Fitting a nanobody to a CHC2-type zinc finger

How can one binder satisfy exposed aromatic rings, charged arginines and loop backbone that needs hydrogen-bond partners? That is the problem posed by this site on a zinc finger CHC2-type domain-containing protein from Paraburkholderia.

Target sequence: MPSDIIAVVSQFVSLQQGLRAYWGRCPFHDERGMTHFSVNPATQRFYCFGCGRGGGVDDFLRYIEERGKQR

Starting nanobody: QVQLVESGGGLVQAGGTLKLSCAASGSNIDFDFMAWYRQAPGKQRELVASIGDSGIPNYADSVKGRFTISKDNAENTLYLRMNSLKPEDTAVYYCKAGAWDGEYIVNYWGQGTQVTVSS

Here is the predicted structure of the unmutated complex.
Amino acid sequence: MPSDIIAVVSQFVSLQQGLRAYWGRCPFHDERGMTHFSVNPATQRFYCFGCGRGGGVDDFLRYIEERGKQR
Amino acid sequence: QVQLVESGGGLVQAGGTLKLSCAASGSNIDFDFMAWYRQAPGKQRELVASIGDSGIPNYADSVKGRFTISKDNAENTLYLRMNSLKPEDTAVYYCKAGAWDGEYIVNYWGQGTQVTVSS
Repeated sequence: MPSDIIAVVSQFVSLQQGLRAYWGRCPFHDERGMTHFSVNPATQRFYCFGCGRGGGVDDFLRYIEERGKQR
Repeated sequence: QVQLVESGGGLVQAGGTLKLSCAASGSNIDFDFMAWYRQAPGKQRELVASIGDSGIPNYADSVKGRFTISKDNAENTLYLRMNSLKPEDTAVYYCKAGAWDGEYIVNYWGQGTQVTVSS
């Protein structure tokens, strides 16, 4: 049962490990490939330094679902 | 209290070079995210370049190949080397720094430094 935020997020975002956090392209907005999306495994939270969206696993899944509704 | 102080701005002729610095004071925070933004008169503030703790830099298309962002982790200082400057690079350049503080993100902005490129 994947409760770990890295395991959940990596299904949607290609993550690269940094010193303290993982980094990838934000799945909620387009910044032309910039890696402003951060996932902190110690606190199990994410934050995009580009768009300012952040939260836990449940918030992440909610935002993903919201993007799907825009079709 | 963390303060970000930019320096290195000024007046330069087109084709010239400037190096901006952004130094943090008042804290030993290791920033997870640092960036340069700029704002020209009458325009929205725009991202110029950024770097996270992975060390991989990001650049706006308009500056790619001309600007280089770097961070000195020991001094917690952010740099922007700007080569081949153009009049359209004229703007106030702002430093931004962000860090995880437990479950929260803290973000800081500098006061800005003016860069003016004459033709």

All structures and outcomes here are computed, and none has been checked by experiment. Numbering runs sequentially along each chain, without an antibody scheme. Each step makes substitutions in the incumbent, the best nanobody so far.

Initially, the binder's CDR1 loop meets the target's Arg20, Trp23, His36 and Phe49. CDR2 lies along target residues 18 to 23 and 34 to 36, while CDR3 covers the stretch from Ser38 to Phe49.

Would Asp30Leu + Phe31Tyr + Asp53Gln + Glu103Asp be expected to raise or lower binding? Lower it, most likely. Leu30 takes over position 31's backbone hydrogen bond to the target's Arg20. But Gln53 loses aspartate's bonds to the target's Trp23 and the backbone of Leu19, Arg20 and Ala21, and Asp103 lets go of the target's Arg45. These losses plausibly matter, though none is isolated.

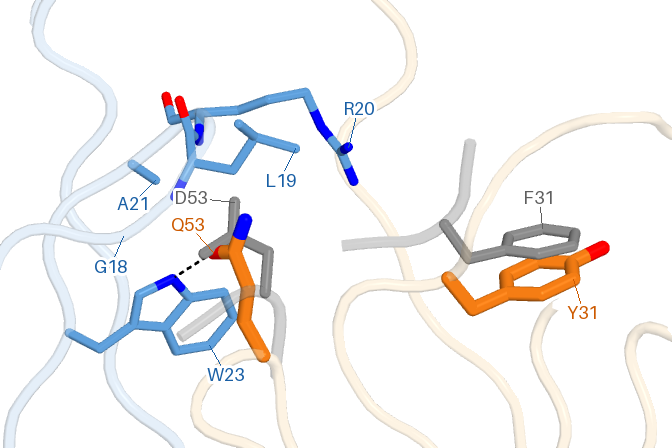
Asp53Gln and Phe31Tyr near target residues Gly18 to Ala21 and Trp23, with old side chains gray, new ones orange and the target blue. Only one of the repeated predictions is pictured each time, with dashes for its possible hydrogen bonds; a bond that most other predictions lack is treated as absent in the text.

Suppose you could order Ser50Gly + Asp53Tyr + Ser54Trp + Glu103Asp: is it predicted to bind better or worse? Far worse, with no reliable placement on the target. Glycine removes the hydroxyl that bonds to the target's His36, and two large rings may crowd the loop beside its Trp23.

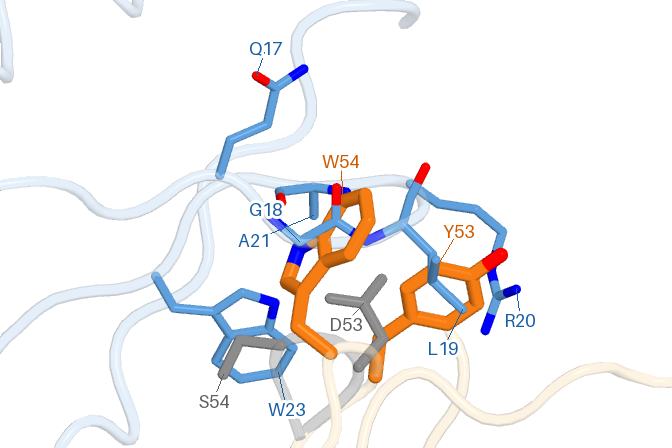
Asp53Tyr and Ser54Trp, overlaid on the incumbent's pose, near the target's Gln17 to Ala21 and Trp23.

How does Asp53Trp alter predicted recognition of the target? Recognition worsens greatly, and no dependable complex emerges. This substitution acts alone, suggesting that a bulky indole cannot replace a small polar group nestled against the target's backbone at Leu19 to Ala21.

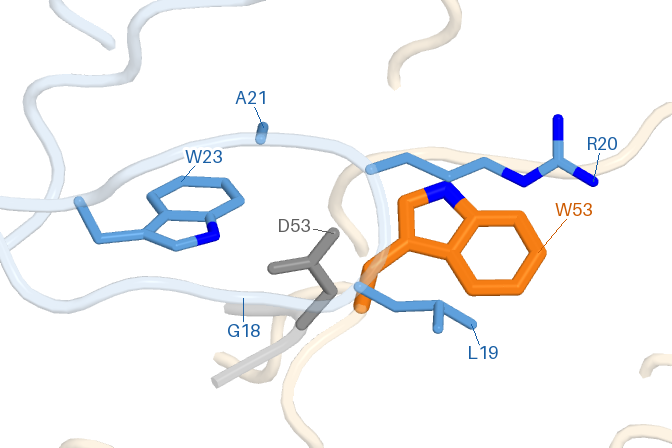
Asp53Trp beside the target's Gly18 to Ala21 and Trp23.

Is modelled binding tighter or looser after Phe31Leu + Phe33Leu + Trp100Tyr + Glu103Ile? Much looser, with the binder's position uncertain. Phe33 lies against the target's Trp23, His36 and Phe49, while Trp100 bonds to its Ser38 and spans Asn40 and Arg45 to Tyr47. Shrinking both may sacrifice too much contact, although the other substitutions could contribute.

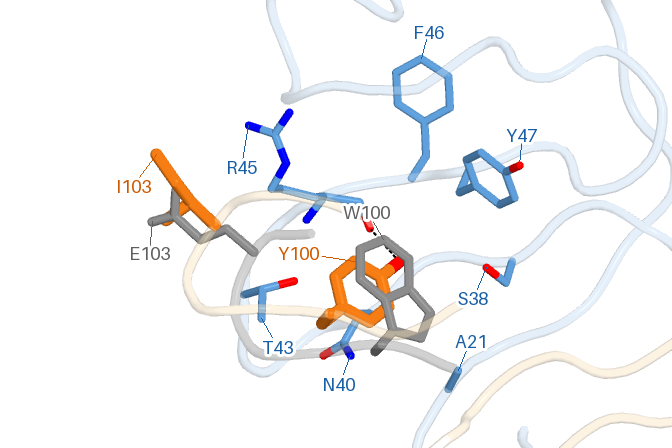
Trp100Tyr and Glu103Ile near the target's Ser38, Asn40 and Arg45 to Tyr47.

Should Ala99Val raise or lower predicted binding? Lower it, and sharply. Neither residue steadily touches the target, yet the binder's Trp100 loses its bond to the target's Ser38, and Asp53 its bond to the target's Ala21. The binder's Gly102 gains a backbone bond to the target's Thr43. Branched valine may reshape CDR3, but direct contacts do not explain so large a drop.

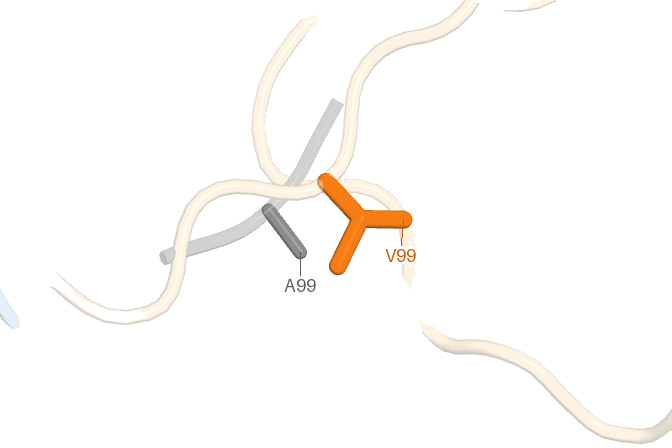
Ala99Val, with no target residue close enough to draw.

Is Phe33Tyr + Ser50Thr + Gly52Gln + Gly98Asn expected to bind better or worse than the incumbent? Worse. Tyr33 adds a hydrogen bond to the target's His36, Gln52 reaches its Trp23 and Thr35, and Asn98 meets its Phe49. However, Thr50 abandons the target's His36, and Trp100 loses the target's Ser38. The new contacts apparently fail to repay the cost.

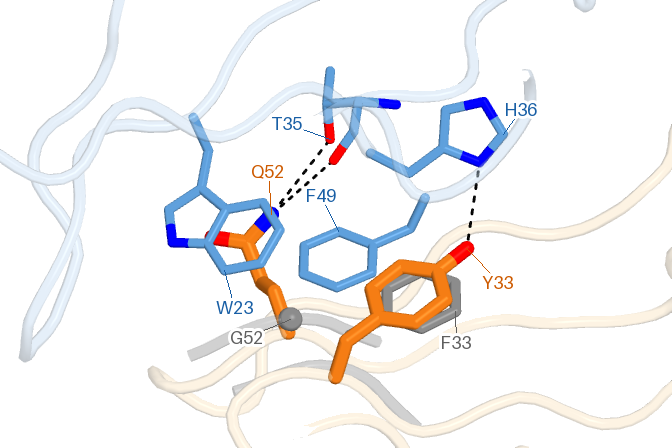
Phe33Tyr and Gly52Gln near the target's Trp23, Thr35 and His36.

What does Asp53Tyr + Lys96Val + Glu103Phe + Ile105Tyr do to computed recognition? It deteriorates severely, leaving no trustworthy pose. A ring at 53 is again suspect. Valine also cannot reproduce Lys96's bond to the backbone of the target's Phe49, and the other substitutions enlarge residues that lie against its Arg45 and Tyr47.

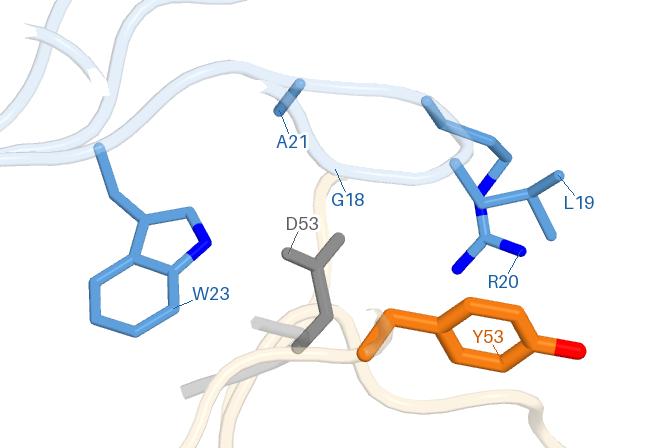
Asp53Tyr beside the target's Gly18 to Ala21 and Trp23.

Does Asp53Ser tighten or loosen predicted binding? It loosens it. Serine keeps hydrogen bonds to the target's Leu19 and Trp23 but loses those to the backbone of Arg20 and Ala21. In this setting, a hydroxyl seems an incomplete substitute for a carboxylate.

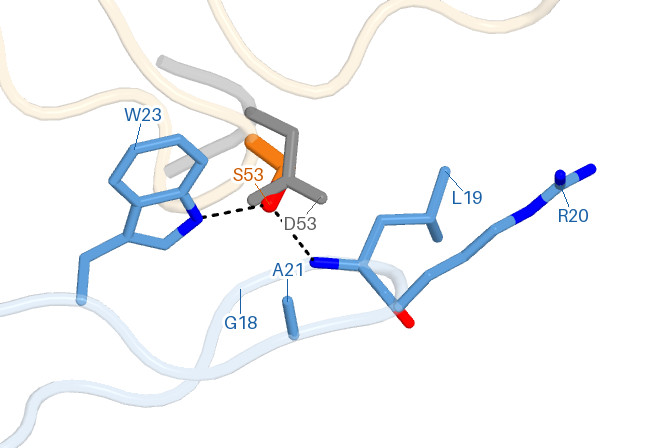
Asp53Ser beside the target's Gly18 to Ala21 and Trp23.

Would Gly98Ala be expected to raise or lower binding? Neither; it would likely stay about the same. The added methyl rests on the target's Phe49, which glycine only grazes, while Trp100 loses its bond to the target's Ser38. The two effects may cancel.

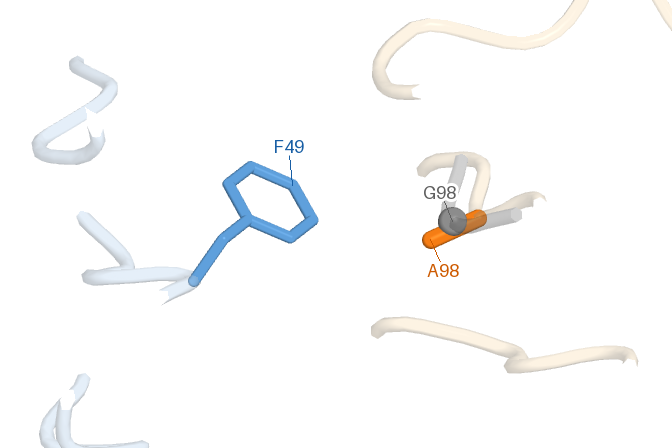
Gly98Ala beside the target's Phe49.

If you ordered Ser54Asn, should you expect better or worse binding? Better, by prediction. Serine only brushes the target's Gln17, Gly18 and Trp23, whereas the longer asparagine settles against Trp23. That added contact probably explains the gain, and this variant becomes the incumbent.

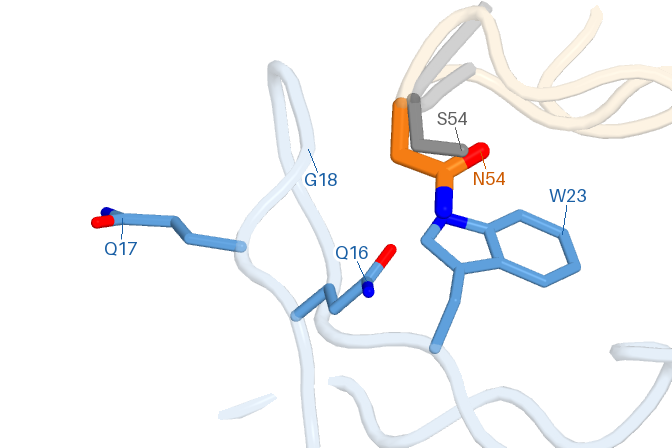
Ser54Asn near the target's Gln16 to Gly18 and Trp23.

How does Gly52Asn + Asp53Ser + Asn54Ala + Glu103Pro alter modelled recognition? Recognition improves, and all four substitutions carry forward. Asn52 lies against the target's Trp23 and hydrogen-bonds to both the side chain and backbone of Thr35. Pro103 keeps the backbone bond to the target's Arg45, touches Thr43 and may stiffen CDR3.

Meanwhile, Ser53 gives up the bond to the target's Arg20, and Ala54 retreats from its Trp23. Since serine at 53 hurts alone, its companions probably compensate or change its surroundings, though none can claim the credit individually.

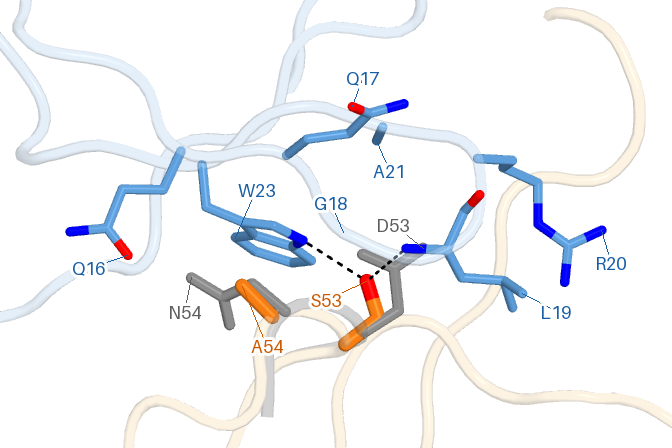
Asp53Ser and Asn54Ala near the target's Gln16 to Ala21 and Trp23.

Tighter or looser predicted binding after Tyr104His? Neither, really. Neither ring makes lasting contact with the target, so the position seems to tolerate this exchange. The incumbent stays.

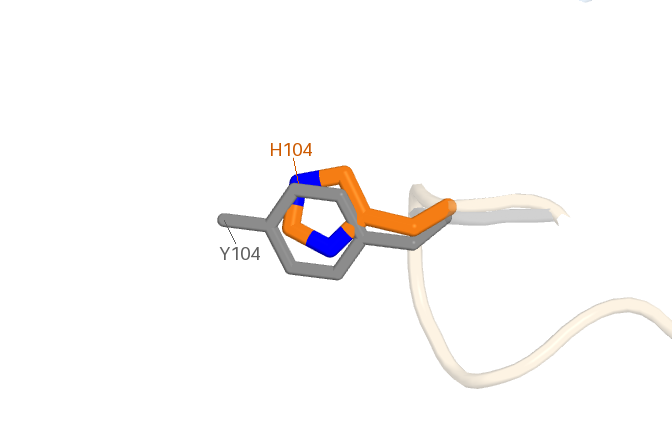
Tyr104His, with no target residue close enough to draw.

Is Asn52Met + Ala54Leu + Trp100Arg + Gly102His expected to raise or lower binding? Lower it greatly, with no credible docking arrangement. Methionine cannot reproduce asparagine's bonds to the target's Thr35. Arginine at 100 replaces a broad ring with a positive charge near the target's Arg20 and Arg45, which may repel it. The individual costs are unknown.

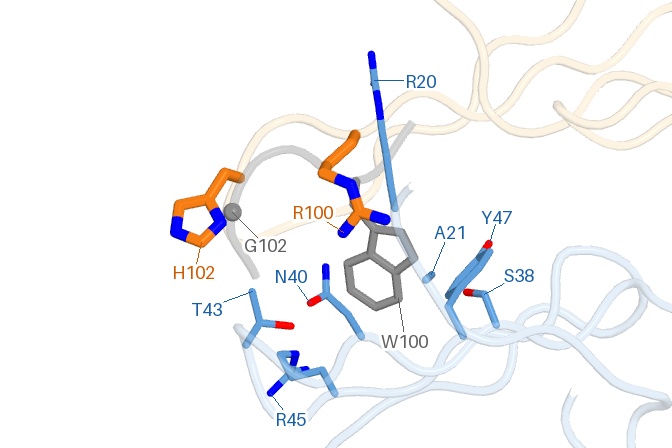
Trp100Arg and Gly102His near the target's Arg20, Ser38, Asn40, Thr43, Arg45 and Tyr47.

Would an order for Asp30Glu + Ile56Asn + Gly98Ala + Asn107His bring better or worse predicted binding? Better, and this becomes the incumbent. Glu30 keeps the backbone bond to the target's Arg20 and reaches Leu19. Asn56 trades nonpolar contact with the target's Gln16 and Thr35 for a hydrogen bond to Gln16. Ala98 meets the target's Phe49, and His107 lies against its Tyr47 and Phe49. The binder's Ala54 also closes on the target's Gln16 and Trp23. Gly98Ala was neutral earlier, so the gain may lie elsewhere or in the combination.

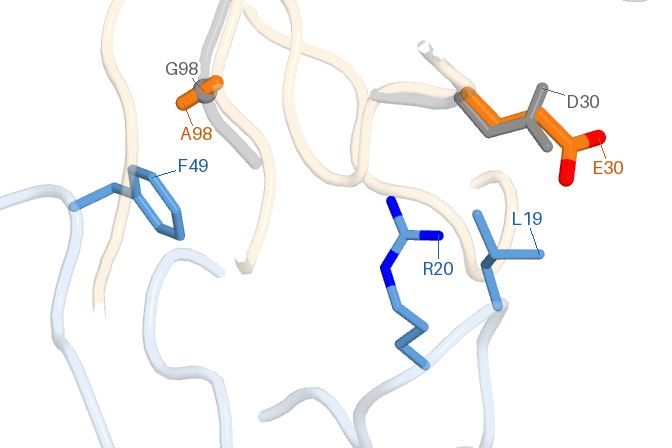
Asp30Glu and Gly98Ala near the target's Leu19, Arg20 and Phe49.

How does Ala98Tyr change computed recognition? Recognition worsens greatly. Tyrosine still touches the target's Phe49, but His107 loses the target's Tyr47 and Phe49, and Trp100 its bond to the target's Ser38. The large ring probably displaces its neighbours where a methyl fits.

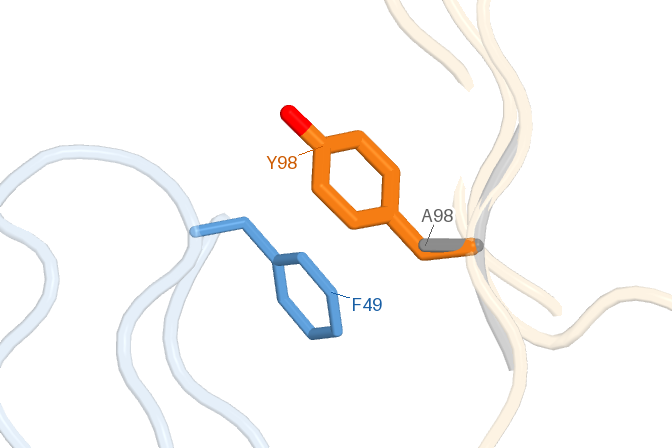
Ala98Tyr beside the target's Phe49.

Is binding predicted to be tighter or looser after Asp32Ser + Asn56Pro + Asn58Thr + Ala98Gln? Much looser, and the complex cannot be modelled with confidence. The substitutions remove the salt bridge to the target's Arg20 and the amides that bond to its Gln16 and Thr35, while enlarging position 98. Any of these could contribute.

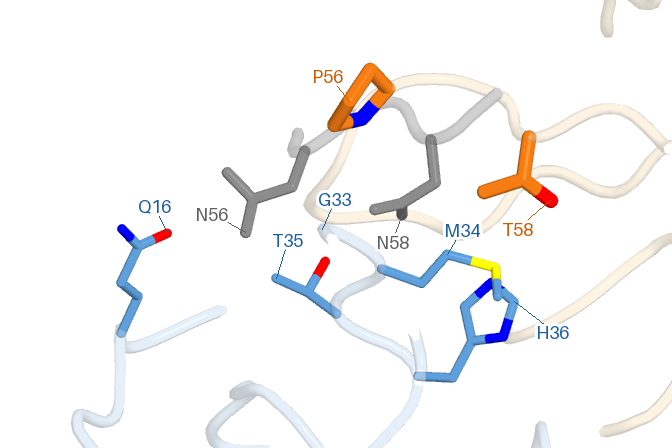
Asn58Thr and Asn56Pro near the target's Gln16 and Gly33 to His36.

Would Phe33Arg + Ser50Val + Pro103Ala + Ile105Arg be expected to raise or lower binding? Lower it steeply, with no convincing pose. Charged arginines replace hydrophobic residues facing the target's Trp23, Tyr47 and Phe49, and valine cannot hydrogen-bond to its His36. Both are plausible causes, though neither is tested alone.

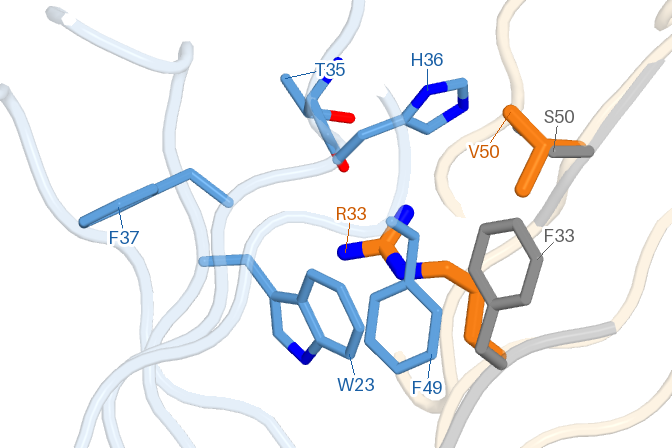
Phe33Arg and Ser50Val, overlaid on the incumbent's pose, near the target's Trp23, His36 and Phe49.

The best design overall carries Asp30Glu + Gly52Asn + Asp53Ser + Ser54Ala + Ile56Asn + Gly98Ala + Glu103Pro + Asn107His. It is predicted to bind far better than the start, with a confidently modelled interface.

Final nanobody: QVQLVESGGGLVQAGGTLKLSCAASGSNIEFDFMAWYRQAPGKQRELVASINSAGNPNYADSVKGRFTISKDNAENTLYLRMNSLKPEDTAVYYCKAAAWDGPYIVHYWGQGTQVTVSS

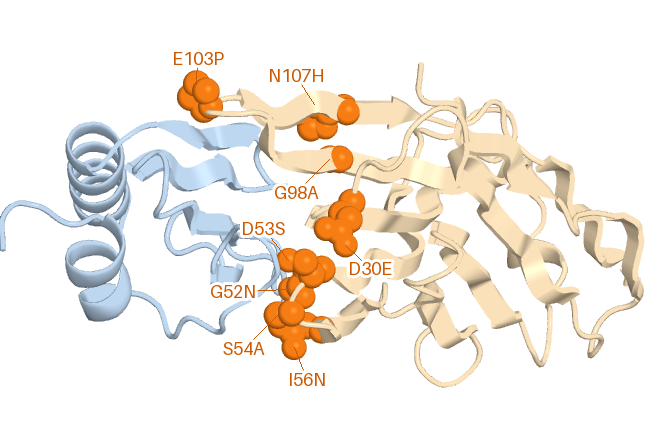
The final complex, with the target pale blue, the binder pale orange and side chains that differ from the start as orange spheres.

What does this target want from a binder? The predictions favor ring and hydrophobic contacts over its aromatic surface: Phe33 against the target's Trp23, His36 and Phe49, Trp100 across its Asn40 and Arg45 to Tyr47, and Ile105 and His107 against its Tyr47 and Phe49.

They also favor compact polar side chains along its loops. The binder's Ser50 bonds to the target's His36, Asn52 and Asn58 to its Thr35, Asn56 to its Gln16, and aspartate or, in suitable company, serine at 53 to its Leu19 and Trp23. The binder's Asp32 and framework Asp61 pair with the target's Arg20 and Arg32 respectively. Much of this evidence comes from combined substitutions or contacts alone.

The clearest things to avoid, each predicted to be costly by itself, are tryptophan at binder position 53, tyrosine at 98 and valine at 99. The predictions favor keeping these positions small, so that the surrounding contacts can stay in place.